Editing a nanobody against the phosphocarrier protein HPr

The target was the phosphocarrier protein HPr from a Planctomycetota bacterium.

Target sequence: MELRRTVHVVNEQGLHARPCHAVVAMALEYLAELSVCHGEYQVNGKSILSLMTLNAPQGTELLLVASGADAAQLLDVLEDLFRAGFAIGES

Starting nanobody, numbered sequentially rather than by an antibody scheme: QVQLVESGGGLVQAGGSLRLSCAASGATGNILRITWFRQAPGKEREFVAAVSWSTGRTTYLPSVKGRFTISRDNAKNTVYLQMSSLKPEDTAVYYCGGFALDASSPPGFSHYWGQGTQVTVSS

The predicted pose of the binder on its target:
């Protein structure tokens, strides 16, 4: 039922407003519920304000927890976002 | 803006093979992943396979795993779907879709879709 994916914050400025907007914008395209966890602290991954409370700096390990029909696809795209450091297409 | 164009569809007998192409053009440096979907008449659109642009990680619909292979050629900005051991139930219009990060403010991303290519598998 629940799927989990570990991601890392690789961008220099951490999980600030711009990455939080990108995460929420992506997650809202999917039906799955999304939670983002830092240790025991868990927030709603479809809420920008909630995500910002993580205040996760560069190097932070986060756990993505998703459930629903398209949870696997959501986790795959979010993993790509985190790996890119939210800064894509420097061409 | 990213444009996606599918090609390679056609009529093939059961057990046959086809190779679909999804050519990406435009601002392709922002692409995160390319996904193939299919839609048969009277059915909802179905996920088939996806590939990550940065890692090359692939994911498949269970019923096509082992028969279909998704791959990419970054130099050509093209994603391929090699379909083998085709069955009549694989008959559908196949669409490639893409997610690309948008550098606008506020930040966002865009979905891009091709026009679709018909695959018909006769028994």
């Amino acid at each position: 039922m629940e799927l989990r994916r570990t991601v890392h914050v690789v961008n220099e400025q951490g999980l600030h407003a711009r990455p939080c907007h990108a995460v929420v914008a992506m997650a809202l395209e999917y039906l799955a519920e999304l939670s983002v966890c830092h240790g025991e602290y868990q927030v709603n991954g479809k809420s920008i304000l909630s995500l910002m409370t993580l205040n996760a700096p560069q190097g932070t390990e986060l756990l993505l927890v998703a459930s629903g029909a398209d949870a696997a696809q959501l986790l795959d795209v979010l993993e790509d976002l985190f790996r890119a450091g939210f800064a894509i297409g420097e061409s | 803006q990213v444009q996606l164009v599918e090609s390679g569809g056609g009529l093939v007998q059961a057990g046959g093979s086809l190779r679909l192409s999804c050519a990406a053009s435009g601002a392709t440096g922002n692409i995160l992943r390319i996904t193939w979907f299919r839609q048969a008449p009277g059915k909802e659109r179905e996920f088939v396979a996806a590939v990550s642009w940065s890692t090359g990680r692939t994911t498949y619909l269970p019923s096509v795993k082992g028969r279909f292979t998704i791959s990419r050629d970054n130099a050509k900005n093209t994603v391929y779907l090699q379909m083998s051991s085709l069955k009549p139930e694989d008959t559908a219009v196949y669409y490639c879709g893409g997610f690309a990060l948008d550098a606008s403010s506020p930040p966002g991303f865009s979905h891009y879709w091709g026009q679709g290519t018909q695959v018909t598998v006769s028994s």

Every structure and every verdict on binding here came from computation, not measurement.

Round 1 applied I31V/L101P/P106D/F109G to the starting nanobody, changing Ile31 in CDR1 and Leu101, Pro106 and Phe109 in CDR3. The starting design could not be placed reliably on HPr, so these residues had no assignable partners. The set was expected to hurt binding. The variant had no dependable placement either, leaving no contacts to explain the result. Moving prolines and adding a glycine can reshape a loop, but that was only one possible cause.

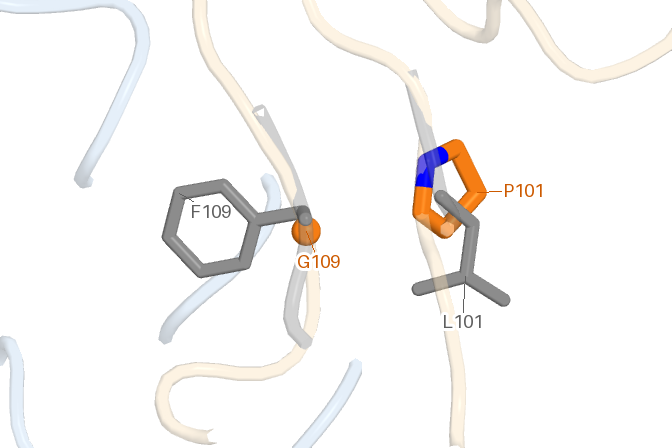
The binder edits L101P and F109G, with the old binder laid onto the new pose and no target residue near enough to draw; close-ups show old side chains in gray, new ones in orange and target residues in blue. The close-ups each come from a single predicted structure, whose polar contacts are dashed; only those that persist from model to model count as bonds in the text.

Round 2 tried N30D/L32M/R33K/T59S, replacing the binder's Asn30, Leu32 and Arg33 in CDR1 and Thr59 in CDR2, all without known contacts. These edits were also expected to hurt, and the starting design remained the current lead. The substitutions were chemically mild apart from one added negative charge, and with the binding mode still uncertain, none could be singled out.

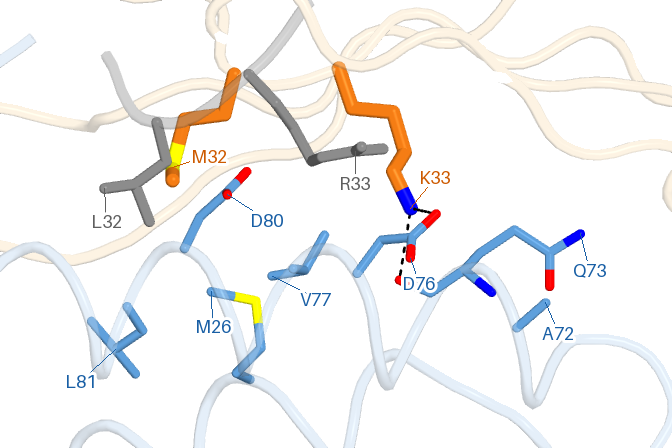
The binder edits R33K and L32M, with target residues including Met26, Asp76, Val77, Asp80 and Leu81.

In round 3, L32I/R33L/R57D/F109M altered all three binder loops, at Leu32 and Arg33 in CDR1, Arg57 in CDR2 and Phe109 in CDR3. Their partners were likewise unknown. The prediction was that the combination would hurt, and no trustworthy complex emerged. Removing two arginines and adding an aspartate made the binder more negative, which may have suited the acidic parts of HPr poorly, though no contacts supported that idea.

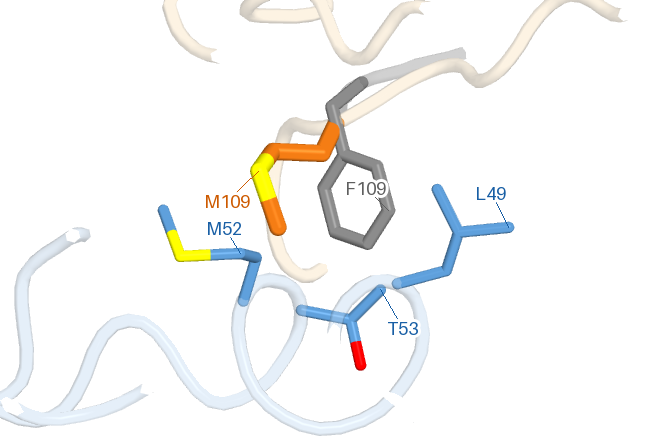
The binder edit F109M beside target Leu49, Met52 and Thr53, with the old binder laid onto the new pose.

Round 4 made the single edit D102K, reversing the charge of the binder's Asp102, a CDR3 residue with no established partner. It was expected to hurt and was dropped. The nanobody's position remained unresolved, so the structure offered no explanation.

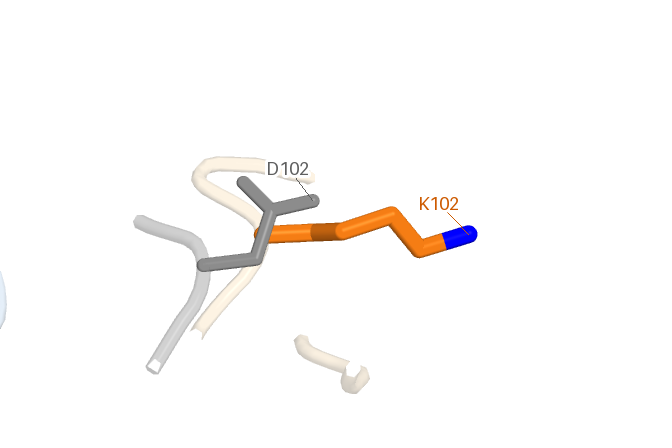
The binder edit D102K, with no target residue near enough to draw.

Round 5 introduced H111R near the end of CDR3, where the binder's His111 had no assignable contacts. This edit was expected to help greatly, and the variant became the current lead. The nanobody now had a well-defined placement, in which its Arg111 lay against target Glu29, formed a salt bridge with it and hydrogen-bonded to target Tyr30. Arginine is longer than histidine, stays positively charged and can donate several hydrogen bonds. Reaching both partners at once probably anchored the loop. Since the lysine of round 4 had not helped, the position of the added charge seemed to matter.

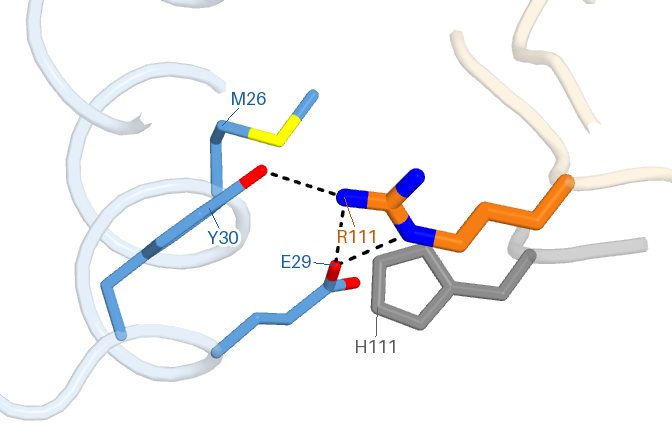
The binder edit H111R with target Met26, Glu29 and Tyr30.

Round 6 added P107Y to the current lead, replacing a CDR3 proline that rested on target Ala25. The tyrosine was expected to hurt. It kept the contact with Ala25 and also reached target His21, but elsewhere binder Leu32 lost its packing with target Leu81, and binder Ala103 with target Ile88. The bulky ring may have shifted the loops, although these contact changes alone did not establish why the design fared worse.

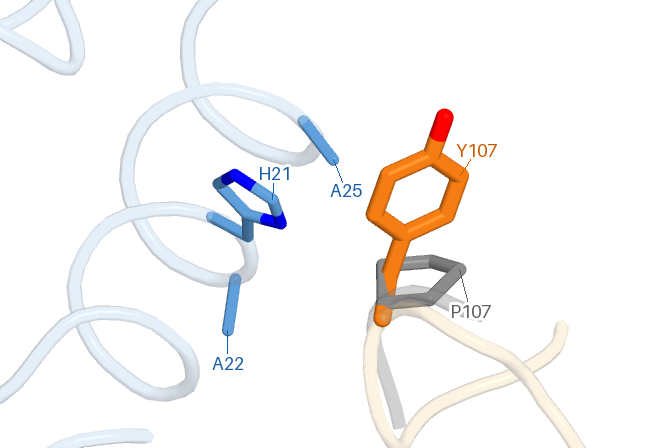
The binder edit P107Y with target His21, Ala22 and Ala25.

Round 7 combined L32H/T59R/G108W/R111N. In the current lead, binder Leu32 sat against target Asp80, Leu81 and Ala84, while binder Thr59 and the CDR3 residue Gly108 only grazed target Asp76 and Arg18, respectively. Binder Arg111 held target Glu29 and Tyr30. Together the edits were expected to hurt badly.

The new His32 merely brushed target Asp80 and Ala84. Binder Asn111 hydrogen-bonded to target Glu29, but the salt bridge and the bond to target Tyr30 were gone. Binder Arg59 met target Ala72 and formed a salt bridge with target Asp76, while coming close to the like charge of target Arg5. Binder Trp108 and Pro106 gained packing with target Arg18 and His21, respectively, as binder Leu101 and Ala103 lost theirs with target Ile88. The added contacts apparently could not repay the losses, though the blame could not be divided among the edits.

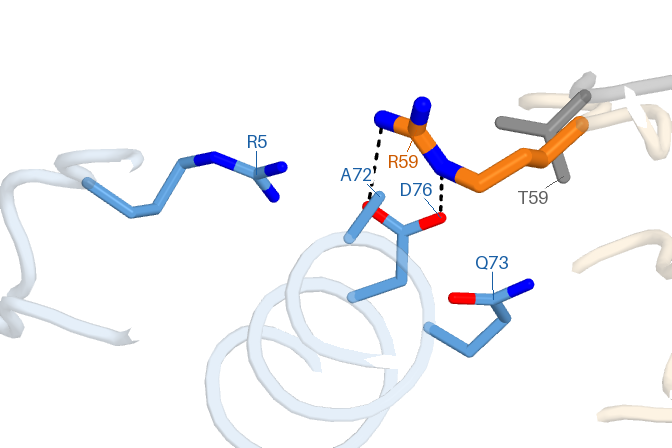
The binder edit T59R with target Arg5, Ala72, Gln73 and Asp76.

Round 8 tested F109P alone. The binder's Phe109 covered Ala22, Ala25 and Met26, a nonpolar stretch of one target helix. Proline here was expected to hurt severely, and the variant could no longer be placed with confidence. With the rest of CDR3 unchanged, the loop probably could not accommodate both the loss of the aromatic ring and proline's restricted backbone.

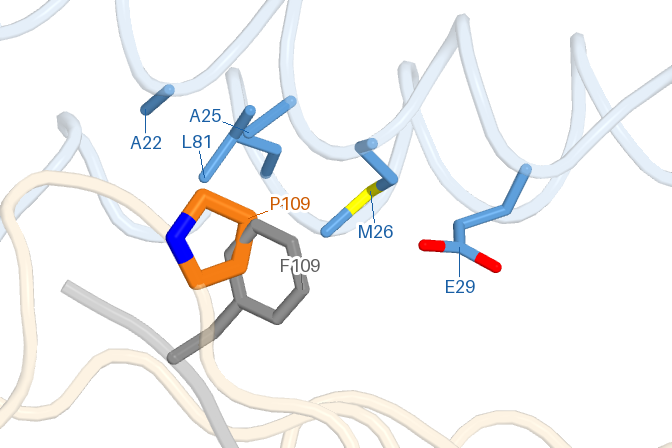
The binder edit F109P with target Ala22, Ala25, Met26, Glu29 and Leu81.

The edits of round 9 were N30R/F99L/G108A/R111K. Binder Asn30 touched target Ile88, and binder Phe99 in CDR3 spanned target Met26, Val77 and Leu81. Binder Gly108 skimmed target Arg18, and binder Arg111 engaged target Glu29 and Tyr30. This group was expected to hurt, so the current lead stood.

Binder Lys111 preserved the salt bridge to target Glu29 but neither the packing against it nor the bond to target Tyr30. Binder Leu99 reached only target Met26, binder Arg30 just grazed target Glu90, and binder Ala108 had no consistent partner. Binder Arg33 gained contact with target Val77, while packing was lost between binder Leu32 and target Asp80 and Ala84, and between binder Ala103 and target Ile88. Lysine may have been an incomplete substitute for arginine, but this round did not isolate it.

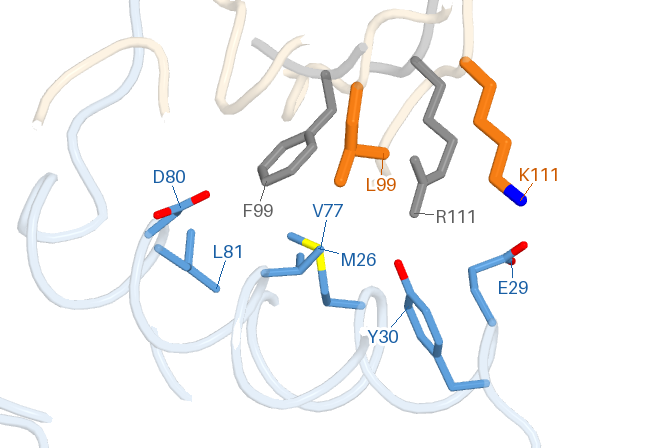
The binder edits F99L and R111K, with target residues including Met26, Glu29, Tyr30, Val77 and Leu81.

In round 10, L32G removed the CDR1 side chain that lay against target Asp80, Leu81 and Ala84. The edit was expected to hurt a great deal, and no reliable binding mode survived. Glycine offers almost no packing surface and loosens the backbone, so the leucine may have mattered for its contacts, for the shape of CDR1, or for both.

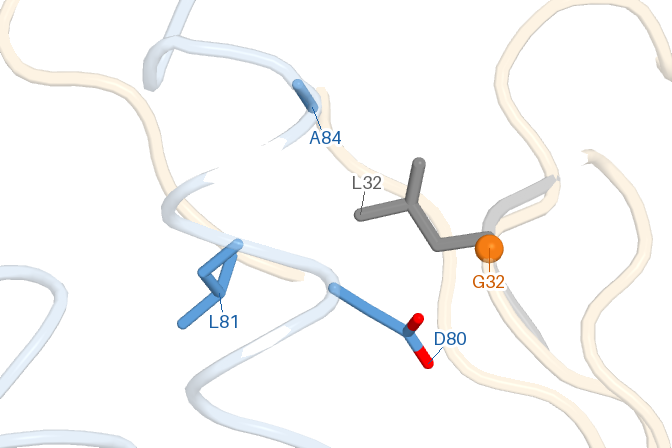
The binder edit L32G with target Asp80, Leu81 and Ala84, the variant laid onto the earlier design's pose.

Round 11 brought in R33Y/T55I/T59A/R111Y. Binder Arg33 lay along target Asp76 and Asp80, forming a salt bridge with the latter. In CDR2, Thr55 leaned on target Arg83 and Thr59 lightly touched target Asp76, while binder Arg111 held target Glu29 and Tyr30. By prediction, the set would hurt heavily. The variant's placement was too uncertain for contacts to be read. Tyrosine can hydrogen-bond but carries no positive charge, so losing the arginine salt bridges was a plausible cause.

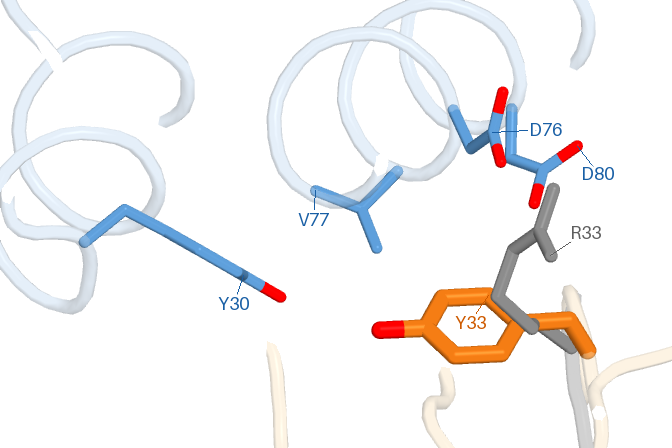
The binder edit R33Y with target Tyr30, Asp76, Val77 and Asp80, the variant laid onto the earlier design's pose.

Round 12 tried S52R/F99L/A103H/F109R. Binder Ser52 in CDR2 hydrogen-bonded to target Asp80. In CDR3, Phe99 contacted target Met26, Val77 and Leu81, Ala103 met target Ile88, and Phe109 covered target Ala22, Ala25 and Met26. These changes were expected to hurt greatly, and they left no credible complex. An arginine may have been too large for the serine's place, or too polar for the surface beneath the phenylalanine, but neither idea was tested separately.

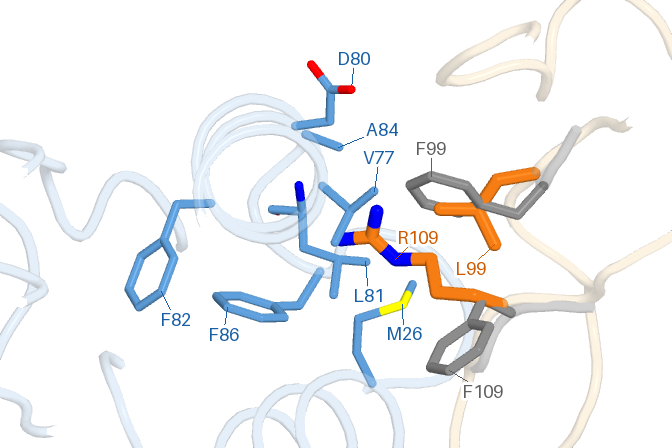
The binder edits F99L and F109R, with target residues including Met26, Val77, Leu81 and Phe86, the variant laid onto the earlier design's pose.

Round 13 made N30D/P106T/G108P/F109Y. Binder Asn30 contacted target Ile88, binder Pro106 brushed target Arg18 and His21, and binder Gly108 also grazed that arginine. Binder Phe109 lay over target Ala22, Ala25 and Met26. The combination was expected to hurt badly. Without a settled placement, contacts could not explain why, although moving a proline along CDR3 at the expense of a glycine could have disturbed the loop's turn.

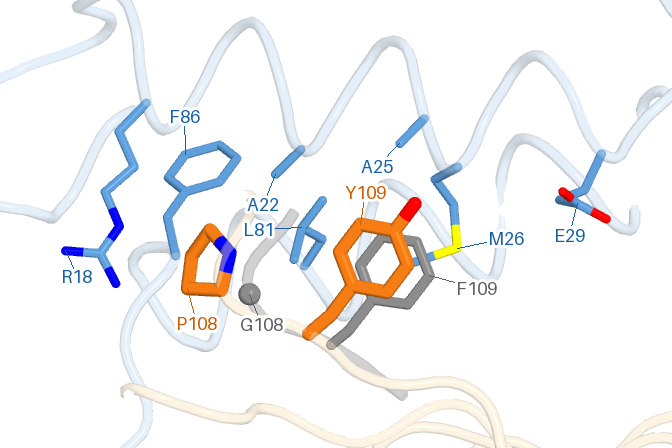
The binder edits F109Y and G108P, with target residues including Arg18, Ala22, Ala25 and Met26.

Round 14 applied R33Y/S54A/T59I/P107E. Binder Arg33 rested on target Asp76 and paired with target Asp80, and binder Pro107 sat on target Ala25. In CDR2, Ser54 made glancing contact with target Asp80 and Arg83, as Thr59 did with target Asp76. The edits were expected to hurt severely, and the binding mode again became uncertain. As in round 11, the charge at binder position 33 had been removed, this time with Arg111 intact. That suggested a role for its salt bridge, though other edits accompanied it both times.

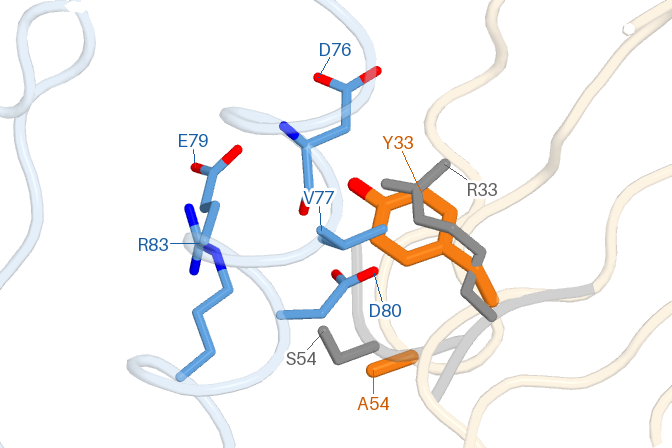
The binder edits R33Y and S54A with target Asp76, Val77, Glu79, Asp80 and Arg83, the variant laid onto the earlier design's pose.

Round 15 combined G29S/F99L/P107N/F109P. Binder Gly29 in CDR1 had no consistent partner. In CDR3, Phe99 touched target Met26, Val77 and Leu81, Pro107 touched target Ala25, and Phe109 touched target Ala22, Ala25 and Met26. This set was expected to help, and it joined H111R in the current lead.

Binder Pro109 now nestled against target Met26 and Leu81, binder Leu99 against target Met26, and binder Asn107 against target His21. Binder Ser29 still had no steady contact. Binder Arg33 gained target Val77, while binder Leu32 gave up packing with target Asp80 and Leu81, and binder Ala103 with target Ile88, so those contacts were dispensable here. F109P had been strongly unfavorable alone, and F99L had appeared only in losing sets. Perhaps freeing the backbone at position 107 and shrinking residue 99 let the new proline settle toward target Leu81. The credit belonged to the combination.

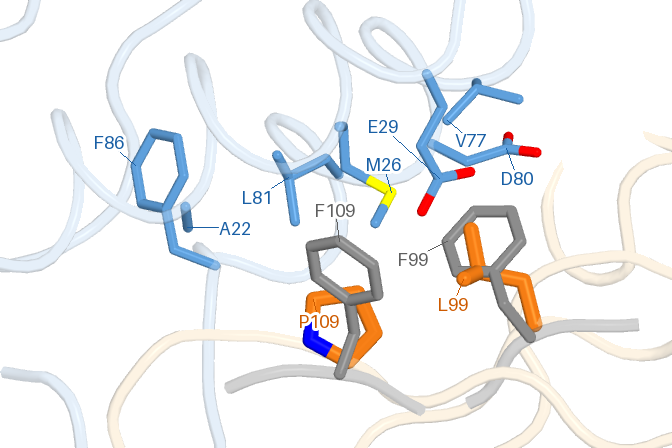
The binder edits F109P and F99L, with target residues including Ala22, Met26, Val77 and Leu81.

Round 16 tried L32N/S54Y/L99V/R111P. In the current lead, binder Leu32 contacted target Ala84, binder Ser54 skimmed target Asp80 and Arg83, binder Leu99 met target Met26, and binder Arg111 still held target Glu29 and Tyr30. The edits were expected to hurt greatly and were discarded. No dependable complex remained. Proline could supply neither the charge nor the hydrogen bonding of arginine, and replacing both leucines reduced the nonpolar surface, so several causes were plausible.

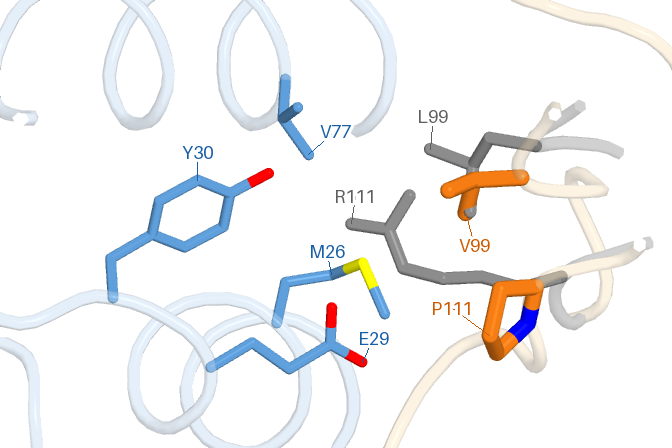
The binder edits R111P and L99V with target Met26, Glu29, Tyr30 and Val77, the variant laid onto the earlier design's pose.

The best design overall came from round 15 and carried G29S/F99L/P107N/F109P/H111R. Its interface was modelled with confidence, and it was predicted to bind far better than the starting nanobody.

Final sequence: QVQLVESGGGLVQAGGSLRLSCAASGATSNILRITWFRQAPGKEREFVAAVSWSTGRTTYLPSVKGRFTISRDNAKNTVYLQMSSLKPEDTAVYYCGGLALDASSPNGPSRYWGQGTQVTVSS

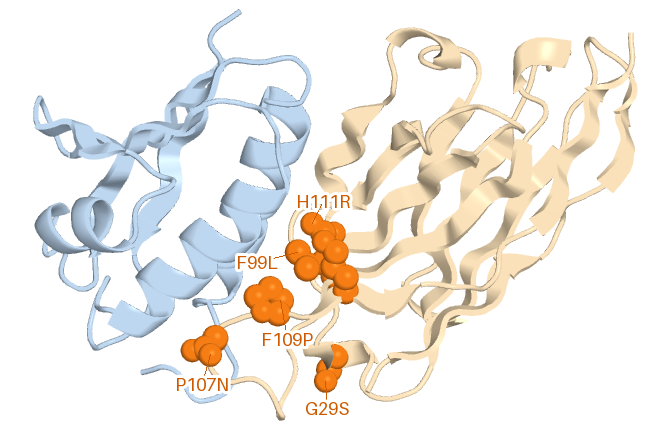
The whole final complex, with the target in pale blue, the binder in pale orange and the side chains that differ from the start as orange spheres.

Against HPr, the predictions most clearly favored an arginine at binder position 111, able to engage target Glu29 and Tyr30 together. They also favored nonpolar cover for target Met26 and Leu81, supplied by binder Leu99 and Pro109 in a loop that also carried Asn107. Nearby, binder Leu32 lay on target Ala84, and binder Leu101 on target Ala84, Ala87 and Ile88. Along the acidic target helix, the favored design offered positive charges and small hydrogen-bonding groups, though none was tested singly: binder Arg33 and Ser52 met target Asp80, binder Arg57 met target Glu79 despite lying near target Arg5, and binder Thr59 met target Asp76. Binder Thr55 and the framework residue Phe47 added packing against target Arg83 and Gln73, respectively.

The predictions disfavored stripping the side chain from binder Leu32, placing tyrosine at position 107, and every set that replaced Arg33 or Arg111. They also argued against putting proline at binder position 109 on its own, favoring it only as part of a broader change to the loop.